Reshaping a nanobody against a bacterial EndoU nuclease domain

The target is a bacterial protein containing an EndoU nuclease domain, and the sequence used here may cover only part of it. The site spans several strands, a helical surface and nearby loops. The binder is a nanobody of 116 residues.

Target sequence: MKLRNGNLNYAVEEMLVNADGTRRVKYTTQFPDGNLSKIKTSTLFPNTWSDDAIMNAIKKVGDTPSIGTRDGITLHRNTINGVEIEVMKDGNKVISGLSTGGVHTPGFD

Starting nanobody: QVQLQESGGGLVQPGGSLRLSCAASGDTFLIQDIGWYRQSPGKQRELVATIDNGGDTDHVYSVKGRFTISRENAKNAWYLQMNSLKPEDTGVYYCHAHRHGFSDSWGQGTQVTVSS

Predicted complex (target, then binder):
């Protein structure tokens, strides 16, 4: 694992690159005592996407009809430029946006 | 594009409690993990606790059982409840937001002083 961005012991391992260019990673942080936080997975947008493209895609998906709700949070899912994106909203406010890499967030009806 | 603002620091006696708050604004949907870090004079900034979007938390061993990180989704706010404070907990506490592939965001810091 390599530490990333100089920000205090974040370690990231790239597991695979999906066909849509999204990247599946494992990551963790190391505490000062040497112990690791729980190892987590994340899916990153393709390297070819700018931050503005990501932000615009998330907002566009959030403007589509929801496909489910959990505890008052709506889930929205659509494909922008070949990348499947999930957006969660509290009312009109986007509170989360991610590329799925083919793995959907559970628990929404 | 994410702005973080800490509050809740102060002067407290050993054994006392404080609750730090981190309020986020801007493009808060970019936040993947929130961490609380502390920096004592002459030392490097050290990770104290983390919480992710799923609510999973981790704490450095020295604060386990005394500090609790939590979140309030509706307010884009995160908290560090600090109980049984000790002089070695003295430092500037920073809120930190992380998302892989993007720049990290840091707050300005809030001073916590534990002194008799």
């Amino acid at each position: 694992m390599k530490l990333r961005n100089g920000n205090l012991n974040y370690a990231v391992e790239e597991m695979l690159v999906n066909a849509d260019g999204t990247r599946r990673v494992k990551y963790t942080t190391q505490f000062p005592d040497g112990n690791l936080s729980k190892i987590k997975t994340s899916t990153l947008f393709p390297n070819t996407w700018s931050d503005d493209a990501i932000m615009n895609a998330i907002k566009k998906v959030g403007d589509t009809p929801s496909i489910g709700t959990r505890d008052g949070i709506t889930l929205h899912r659509n494909t922008i430029n070949g990348v499947e994106i999930e957006v969660m909203k509290d009312g009109n406010k986007v509170i989360s946006g991610l590329s799925t890499g083919g793995v959907h967030t559970p628990g929404f009806d | 594009q994410v702005q973080l603002q800490e509050s809740g620091g102060g002067l407290v006696q050993p054994g006392g409690s404080l609750r730090l708050s981190c309020a986020a604004s801007g493009d808060t949907f970019l936040i993947q993990d929130i961490g609380w870090y502390r920096q004592s004079p002459g030392k490097q900034r050290e990770l104290v606790a983390t919480i992710d979007n799923g609510g999973d938390t981790d704490h450095v061993y020295s604060v386990k059982g005394r500090f609790t990180i939590s979140r309030e989704n509706a307010k884009n706010a995160w908290y560090l409840q600090m109980n049984s404070l000790k002089p070695e907990d003295t430092g500037v506490y920073y809120c930190h937001a992380h998302r892989h592939g993007f720049s990290d965001s840091w707050g300005q810091g809030t001073q916590v002083t534990v002194s008799s």

All structures and binding effects here are computed predictions, not experimental measurements. Residues are numbered sequentially along each chain, with no antibody numbering scheme. Each design makes one replacement in the working design, meaning the best so far, and is compared with it. The starting nanobody fills that role first.

The R99N variant, changed in CDR3, is predicted to be a weaker binder than the working design. Binder R99 has no stable contact with the target, and the asparagine variant cannot be placed on the target with confidence, so the contacts do not explain the loss. Arginine stays.

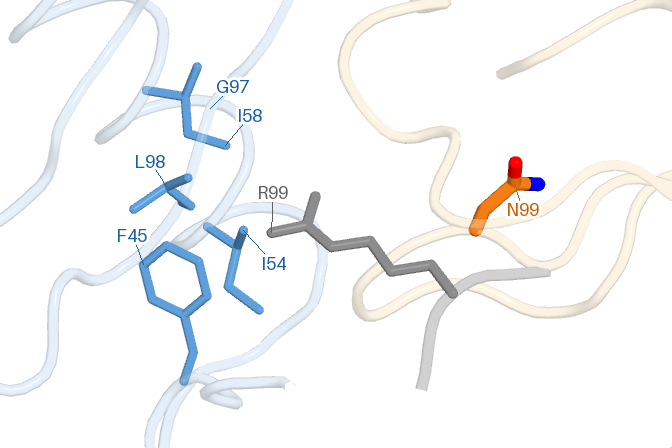
R99N near target F45, I54 and I58, with the old side chain in gray, the new one in orange and target residues in blue. Here and below, any dashes link polar atoms that lie close in one sampled model; the description keeps to bonds found in a majority of the models.

With D104T in place in CDR3, predicted binding is about the same as for the working design. The aspartate only grazes target N7, and threonine finds no lasting partner. Binder V60 also loses contact with target D33. These contacts seem to matter little, and the replacement is not kept.

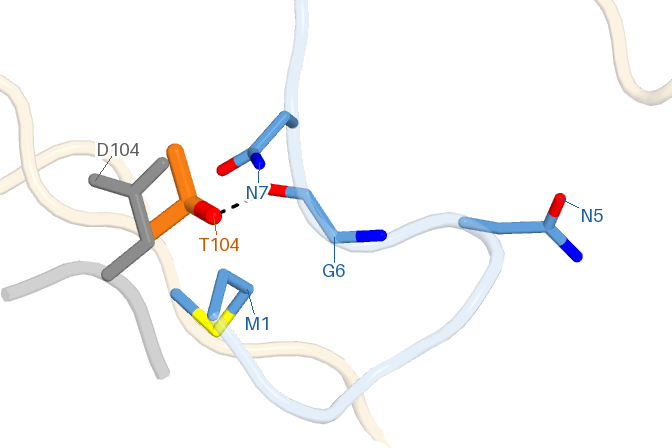
D104T beside target M1, N5, G6 and N7.

For D58H, in CDR2, predicted affinity goes down. Binder D58 rests against target F31, S37 and K38 and hydrogen-bonds to the K38 backbone. Histidine yields no reliable binding arrangement, perhaps because its larger, mostly neutral ring cannot reproduce that fit.

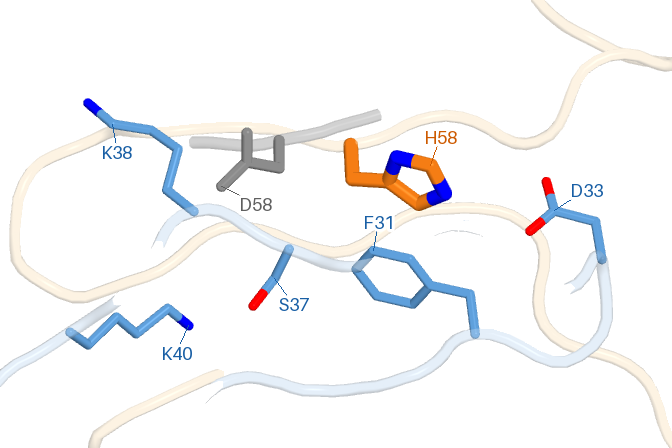
D58H among target F31, S37, K38 and K40.

Once D58Q is made, the modelled interaction with the target is undermined. Glutamine can form hydrogen bonds, but it is uncharged and longer than aspartate. Either difference could disturb the bond to the target K38 backbone, although the variant's structure is too uncertain to show this.

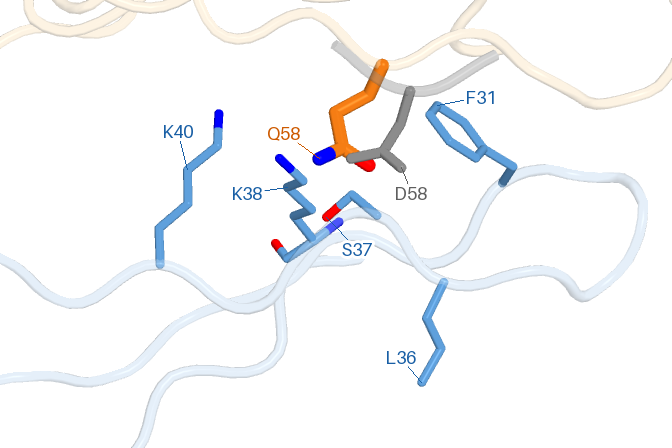
D58Q with target F31, L36, S37, K38 and K40.

Under D33Y, in CDR1, interaction with the target is expected to be disfavoured. Binder D33 lies against target Y27 and hydrogen-bonds to it. No dependable complex emerges with tyrosine, whose ring may not fit where a short polar side chain does.

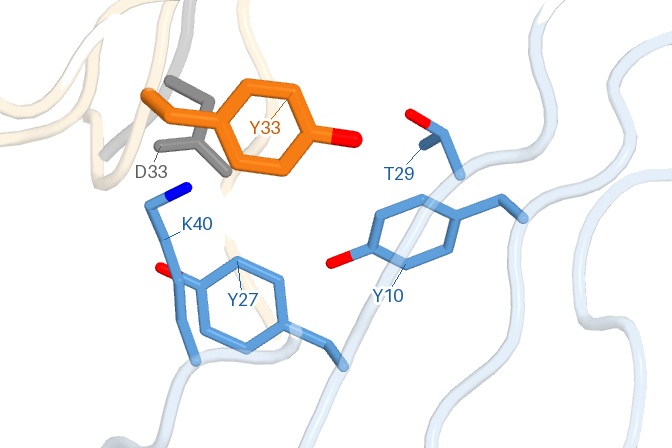
D33Y near target Y10, Y27, T29 and K40.

The D58E variant is a weaker predicted binder than the working design. Glutamate keeps the negative charge and adds just one methylene group, yet the variant has no trustworthy placement. Charge alone therefore seems insufficient beside target K38, and the reach of the side chain probably matters too.

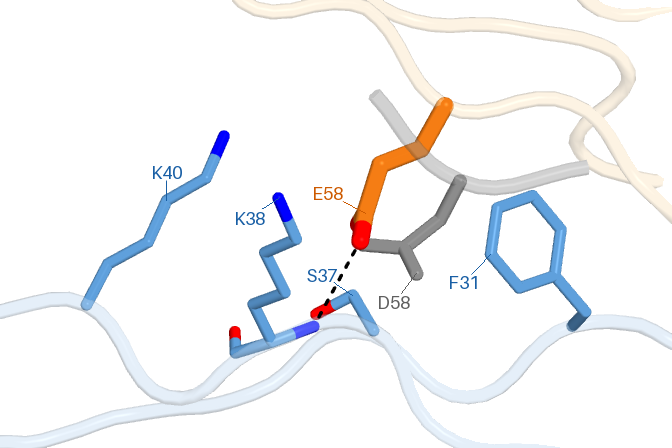
D58E beside target F31, S37, K38 and K40.

With D33P in place, computed binding is weaker than for the working design. Proline has no side-chain group to hydrogen-bond with target Y27, and it restricts the backbone of CDR1. Either could contribute, but the resulting complex is too uncertain to separate them.

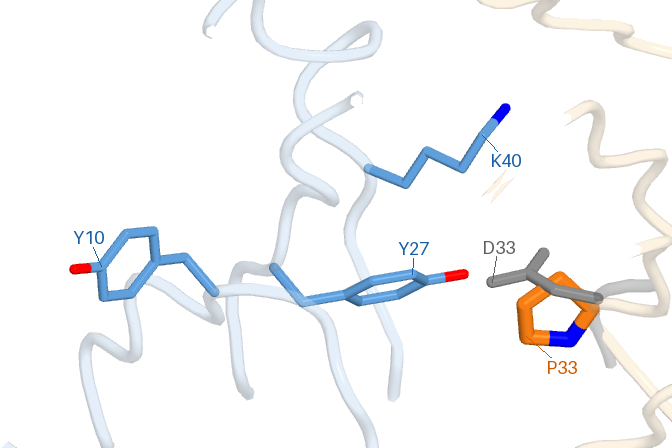
D33P with target Y10, Y27 and K40.

Predicted affinity falls with D58L. Leucine branches at the same point as aspartate and could in principle suit target F31, but its side chain cannot bond to the target K38 backbone. The variant has no convincing placement, which suggests that a similar outline is not enough.

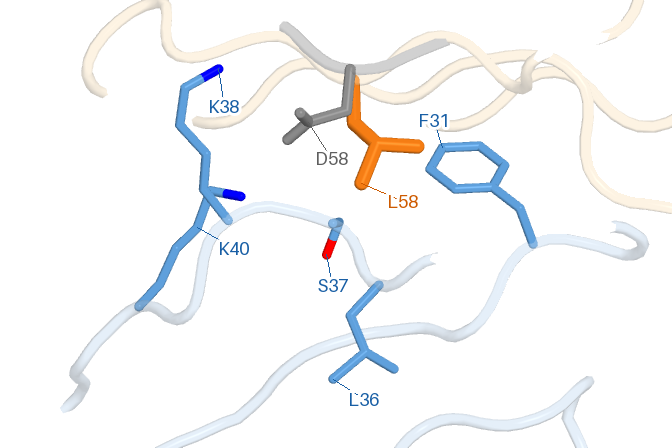
D58L, laid onto the earlier design's pose, near target F31, S37, K38 and K40.

Making D58Y weakens the predicted interaction. Tyrosine offers a ring and a hydroxyl, but that hydroxyl lies much farther from the main chain than the aspartate oxygens do. No reliable complex results, and the side chain may be too large for the space beside target F31 and S37.

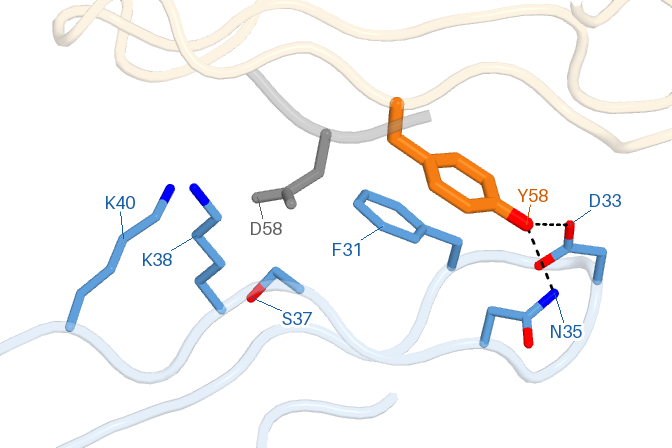
D58Y among target F31, D33, N35, S37 and K38.

Under D58I, binding is expected to be disfavoured. Isoleucine is nonpolar and branches close to the backbone, and the variant's position on the target is unresolved. Taken together, the replacements at binder position 58 suggest that this target loop prefers a side chain that is both short and acidic.

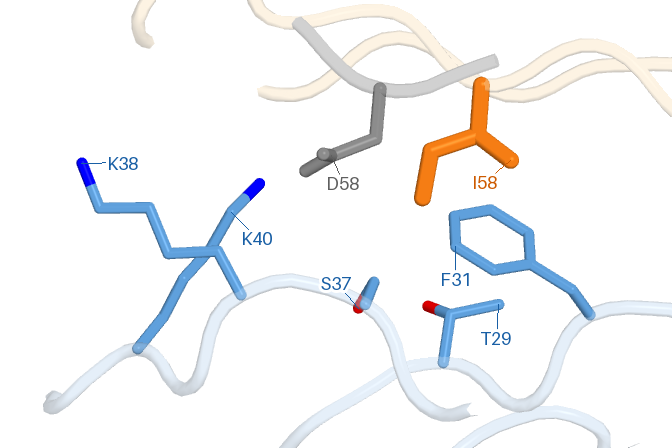
D58I near target T29, F31, S37, K38 and K40.

The D52N variant, changed in CDR2, is predicted to bind more weakly than the working design. Binder D52 sits against the positively charged target K40. Asparagine keeps nearly the same shape but removes the charge, and it gives no dependable complex. Lost electrostatic attraction is a plausible cause. The working design is still the starting sequence.

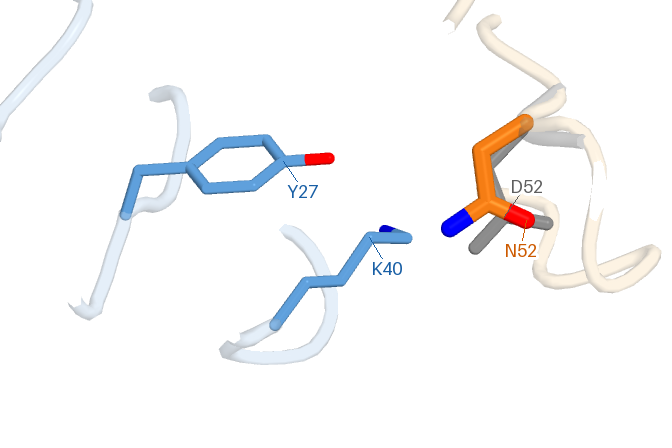
D52N, laid onto the earlier design's pose, with target Y27 and K40.

With F29L in place in CDR1, predicted binding is far stronger than for the working design. Phenylalanine contacts target M55, I58, V94, I95 and S96, a largely hydrophobic patch where helix meets strand. The smaller leucine keeps M55, V94 and I95. Elsewhere, binder L30 now meets target D51 and I54, and binder D56 forms a salt bridge with target K40, while binder V60 and Y61 let go of target D33. Since leucine itself touches less of the target, the gain may come from letting the surrounding loops settle better. F29L is carried forward, and its complex becomes the reference for contacts.

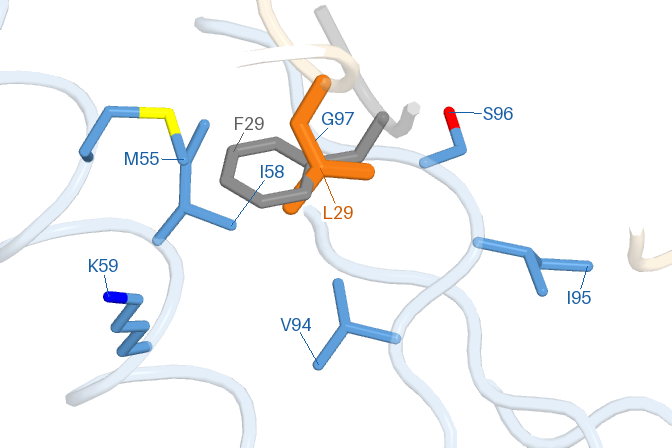
F29L among target M55, I58, V94, I95 and S96.

For D33M, predicted affinity drops below that of the new working design. Methionine still touches target Y27 and also reaches Y10, but the hydrogen bond to Y27 disappears. The salt bridge to target K40 passes from binder D56 to D58, and binder W106 loses target L8. As with tyrosine and proline here, giving up the aspartate's polar contact is a likely cost, and the added packing apparently does not repay it.

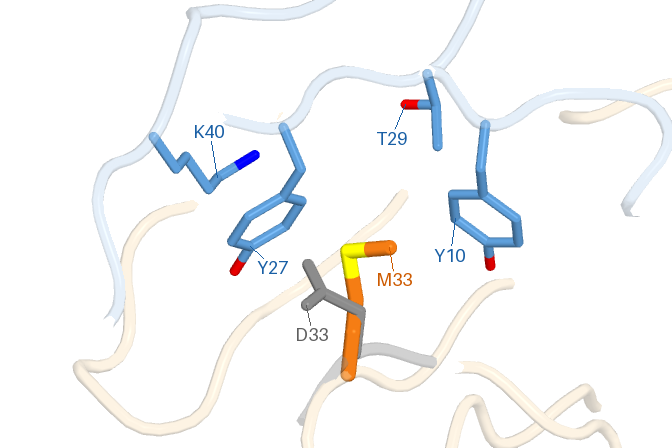
D33M beside target Y10, Y27, T29 and K40.

Once F102Y is made in CDR3, the computed interaction is undermined. In the working design, binder F102 nestles among target Y10, V12, V25, Y27 and L44. Tyrosine keeps only V12 of these and hydrogen-bonds to target R23, and the nanobody shifts. Binder Y61 regains its backbone bond to target D33, but binder D56 loses its salt bridge to target K40, and binder H100 loses both target I54 and its bond to the F45 backbone. The hydroxyl seems poorly suited to this hydrophobic patch, so phenylalanine stays.

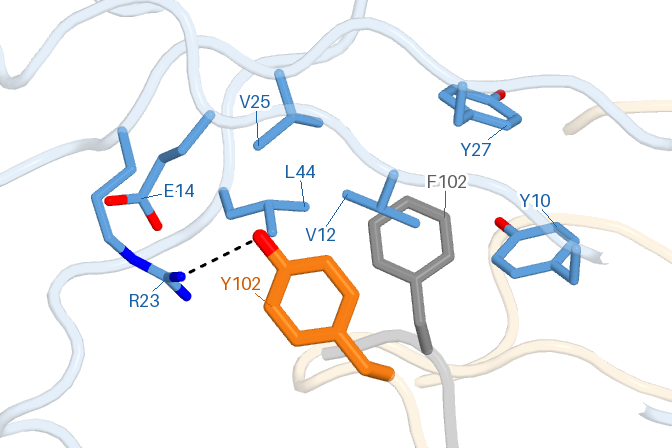
F102Y with target Y10, V12, R23, V25, Y27 and L44.

Under Q32L, in CDR1, interaction is predicted to be disfavoured. Glutamine hydrogen-bonds to target S42, whereas leucine leans on target L44. Binder H100 also loses its bond to the target F45 backbone, and binder W106 parts from target L8. Trading a paired polar group for a nonpolar contact appears to be a poor exchange here.

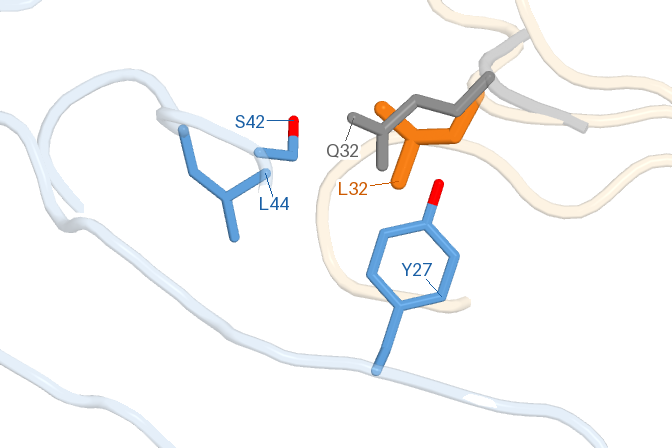
Q32L near target Y27, S42 and L44.

The R99L variant is about level with the working design in predicted binding. In the F29L background, binder R99 forms a salt bridge with target D51, while leucine has no persistent partner. Binder L29 exchanges target M55 and I95 for K59, and binder D33 loses its packing against target Y27. Meanwhile binder N53 meets target S96, and binder R71 bonds to the target I95 backbone. These gains and losses may cancel, and the replacement is not adopted.

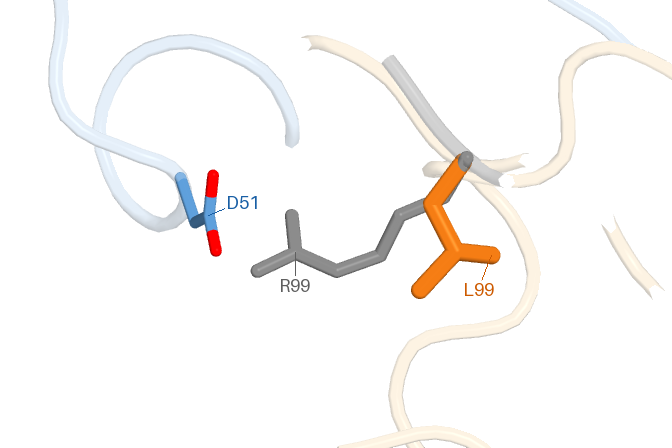
R99L beside target D51.

With H98L in place in CDR3, modelled binding is stronger than for the working design. Histidine and leucine both lie against target Y10 and Y27. Binder Q32 gains contact with Y27, and binder W106 loses target L8. Because position 98 keeps the same partners, the benefit may lie in how well a nonpolar side chain fits the tyrosine rings, with no polar nitrogens to bury. H98L joins F29L in the working design.

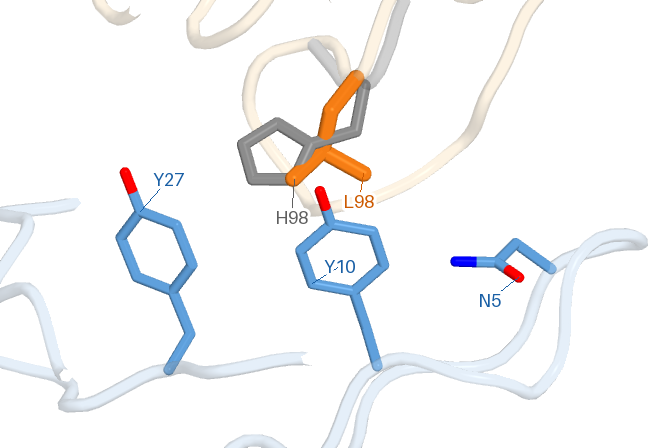
H98L with target N5, Y10 and Y27.

For S103M, in CDR3, predicted affinity is essentially flat. Serine only brushes target N5, and methionine makes no consistent contact. A longer hydrophobic side chain seems to find nothing to use at this edge of the interface, so serine remains.

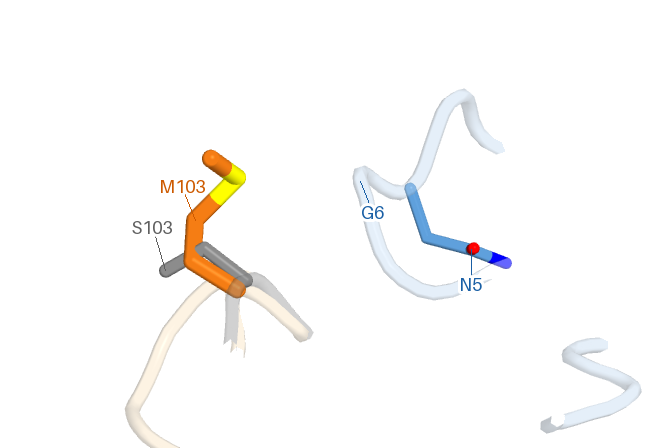
S103M near target N5 and G6.

Once L30Y is made in CDR1, the predicted interaction is severely weakened. Leucine sits against target D51, I54 and M55 on the helix. Tyrosine contacts I54 and I58 instead, and the nanobody moves. Binder L29 loses target I95, binder Q32 loses target Y27, and the salt bridge from binder D52 to target K40 breaks. The larger ring probably cannot fit without displacing other parts of the interface, and leucine is retained.

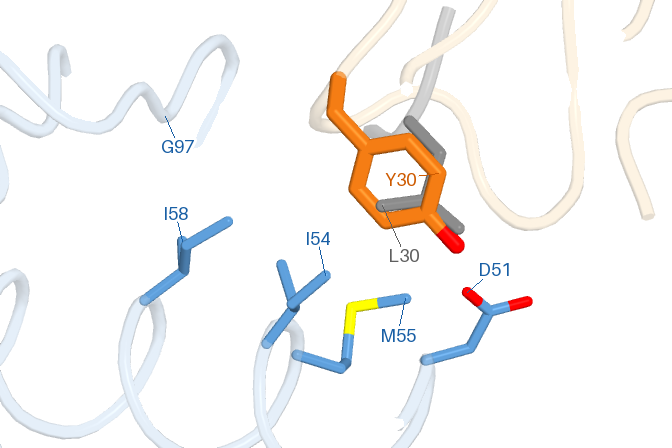
L30Y among target D51, I54, M55 and I58.

The best design overall is F29L+H98L. It is predicted to bind far better than the starting nanobody, although confidence in its modelled interface is only moderate.

Final nanobody: QVQLQESGGGLVQPGGSLRLSCAASGDTLLIQDIGWYRQSPGKQRELVATIDNGGDTDHVYSVKGRFTISRENAKNAWYLQMNSLKPEDTGVYYCHALRHGFSDSWGQGTQVTVSS

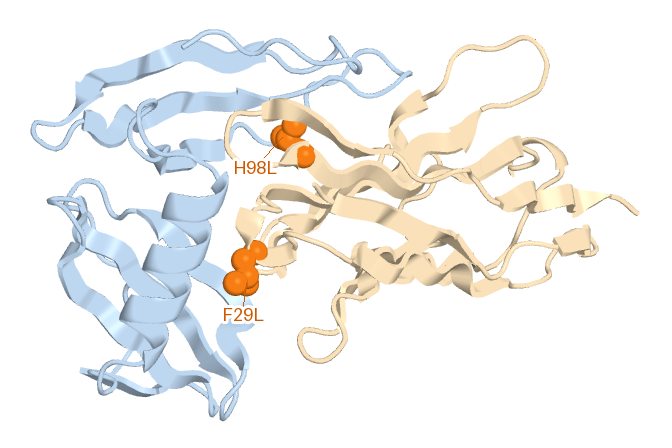
The whole final complex, with the target in pale blue, the binder in pale orange and the side chains changed by F29L+H98L as orange spheres.

The predictions favour a binder that meets this target's hydrophobic surfaces with nonpolar side chains of suitable size. In CDR1, that means leucine at 29 against target M55, V94 and I95, and leucine at 30 against the helix. In CDR3, it means leucine at 98 against target Y10 and Y27, and phenylalanine at 102 among target V12, V25, Y27 and L44. Binder H100 adds packing and a bond to the target F45 backbone, while framework residues E46, L47 and V60 cover target F31 and P32, though none of these positions is tested by replacement.

The predictions also favour keeping the polar pairings: binder Q32 with target S42, binder D33 with target Y27, and the CDR2 aspartates D52, D56 and D58 around target K38 and K40. Position 58 appears to need aspartate itself, since even glutamate falls short. The replacements tried at 99, 103 and 104 bring no predicted gain. The changes to avoid are aromatic bulk at 29 or 30, a ring hydroxyl at 102, asparagine at 99, and loss of the glutamine at 32 or the aspartates at 33, 52 and 58.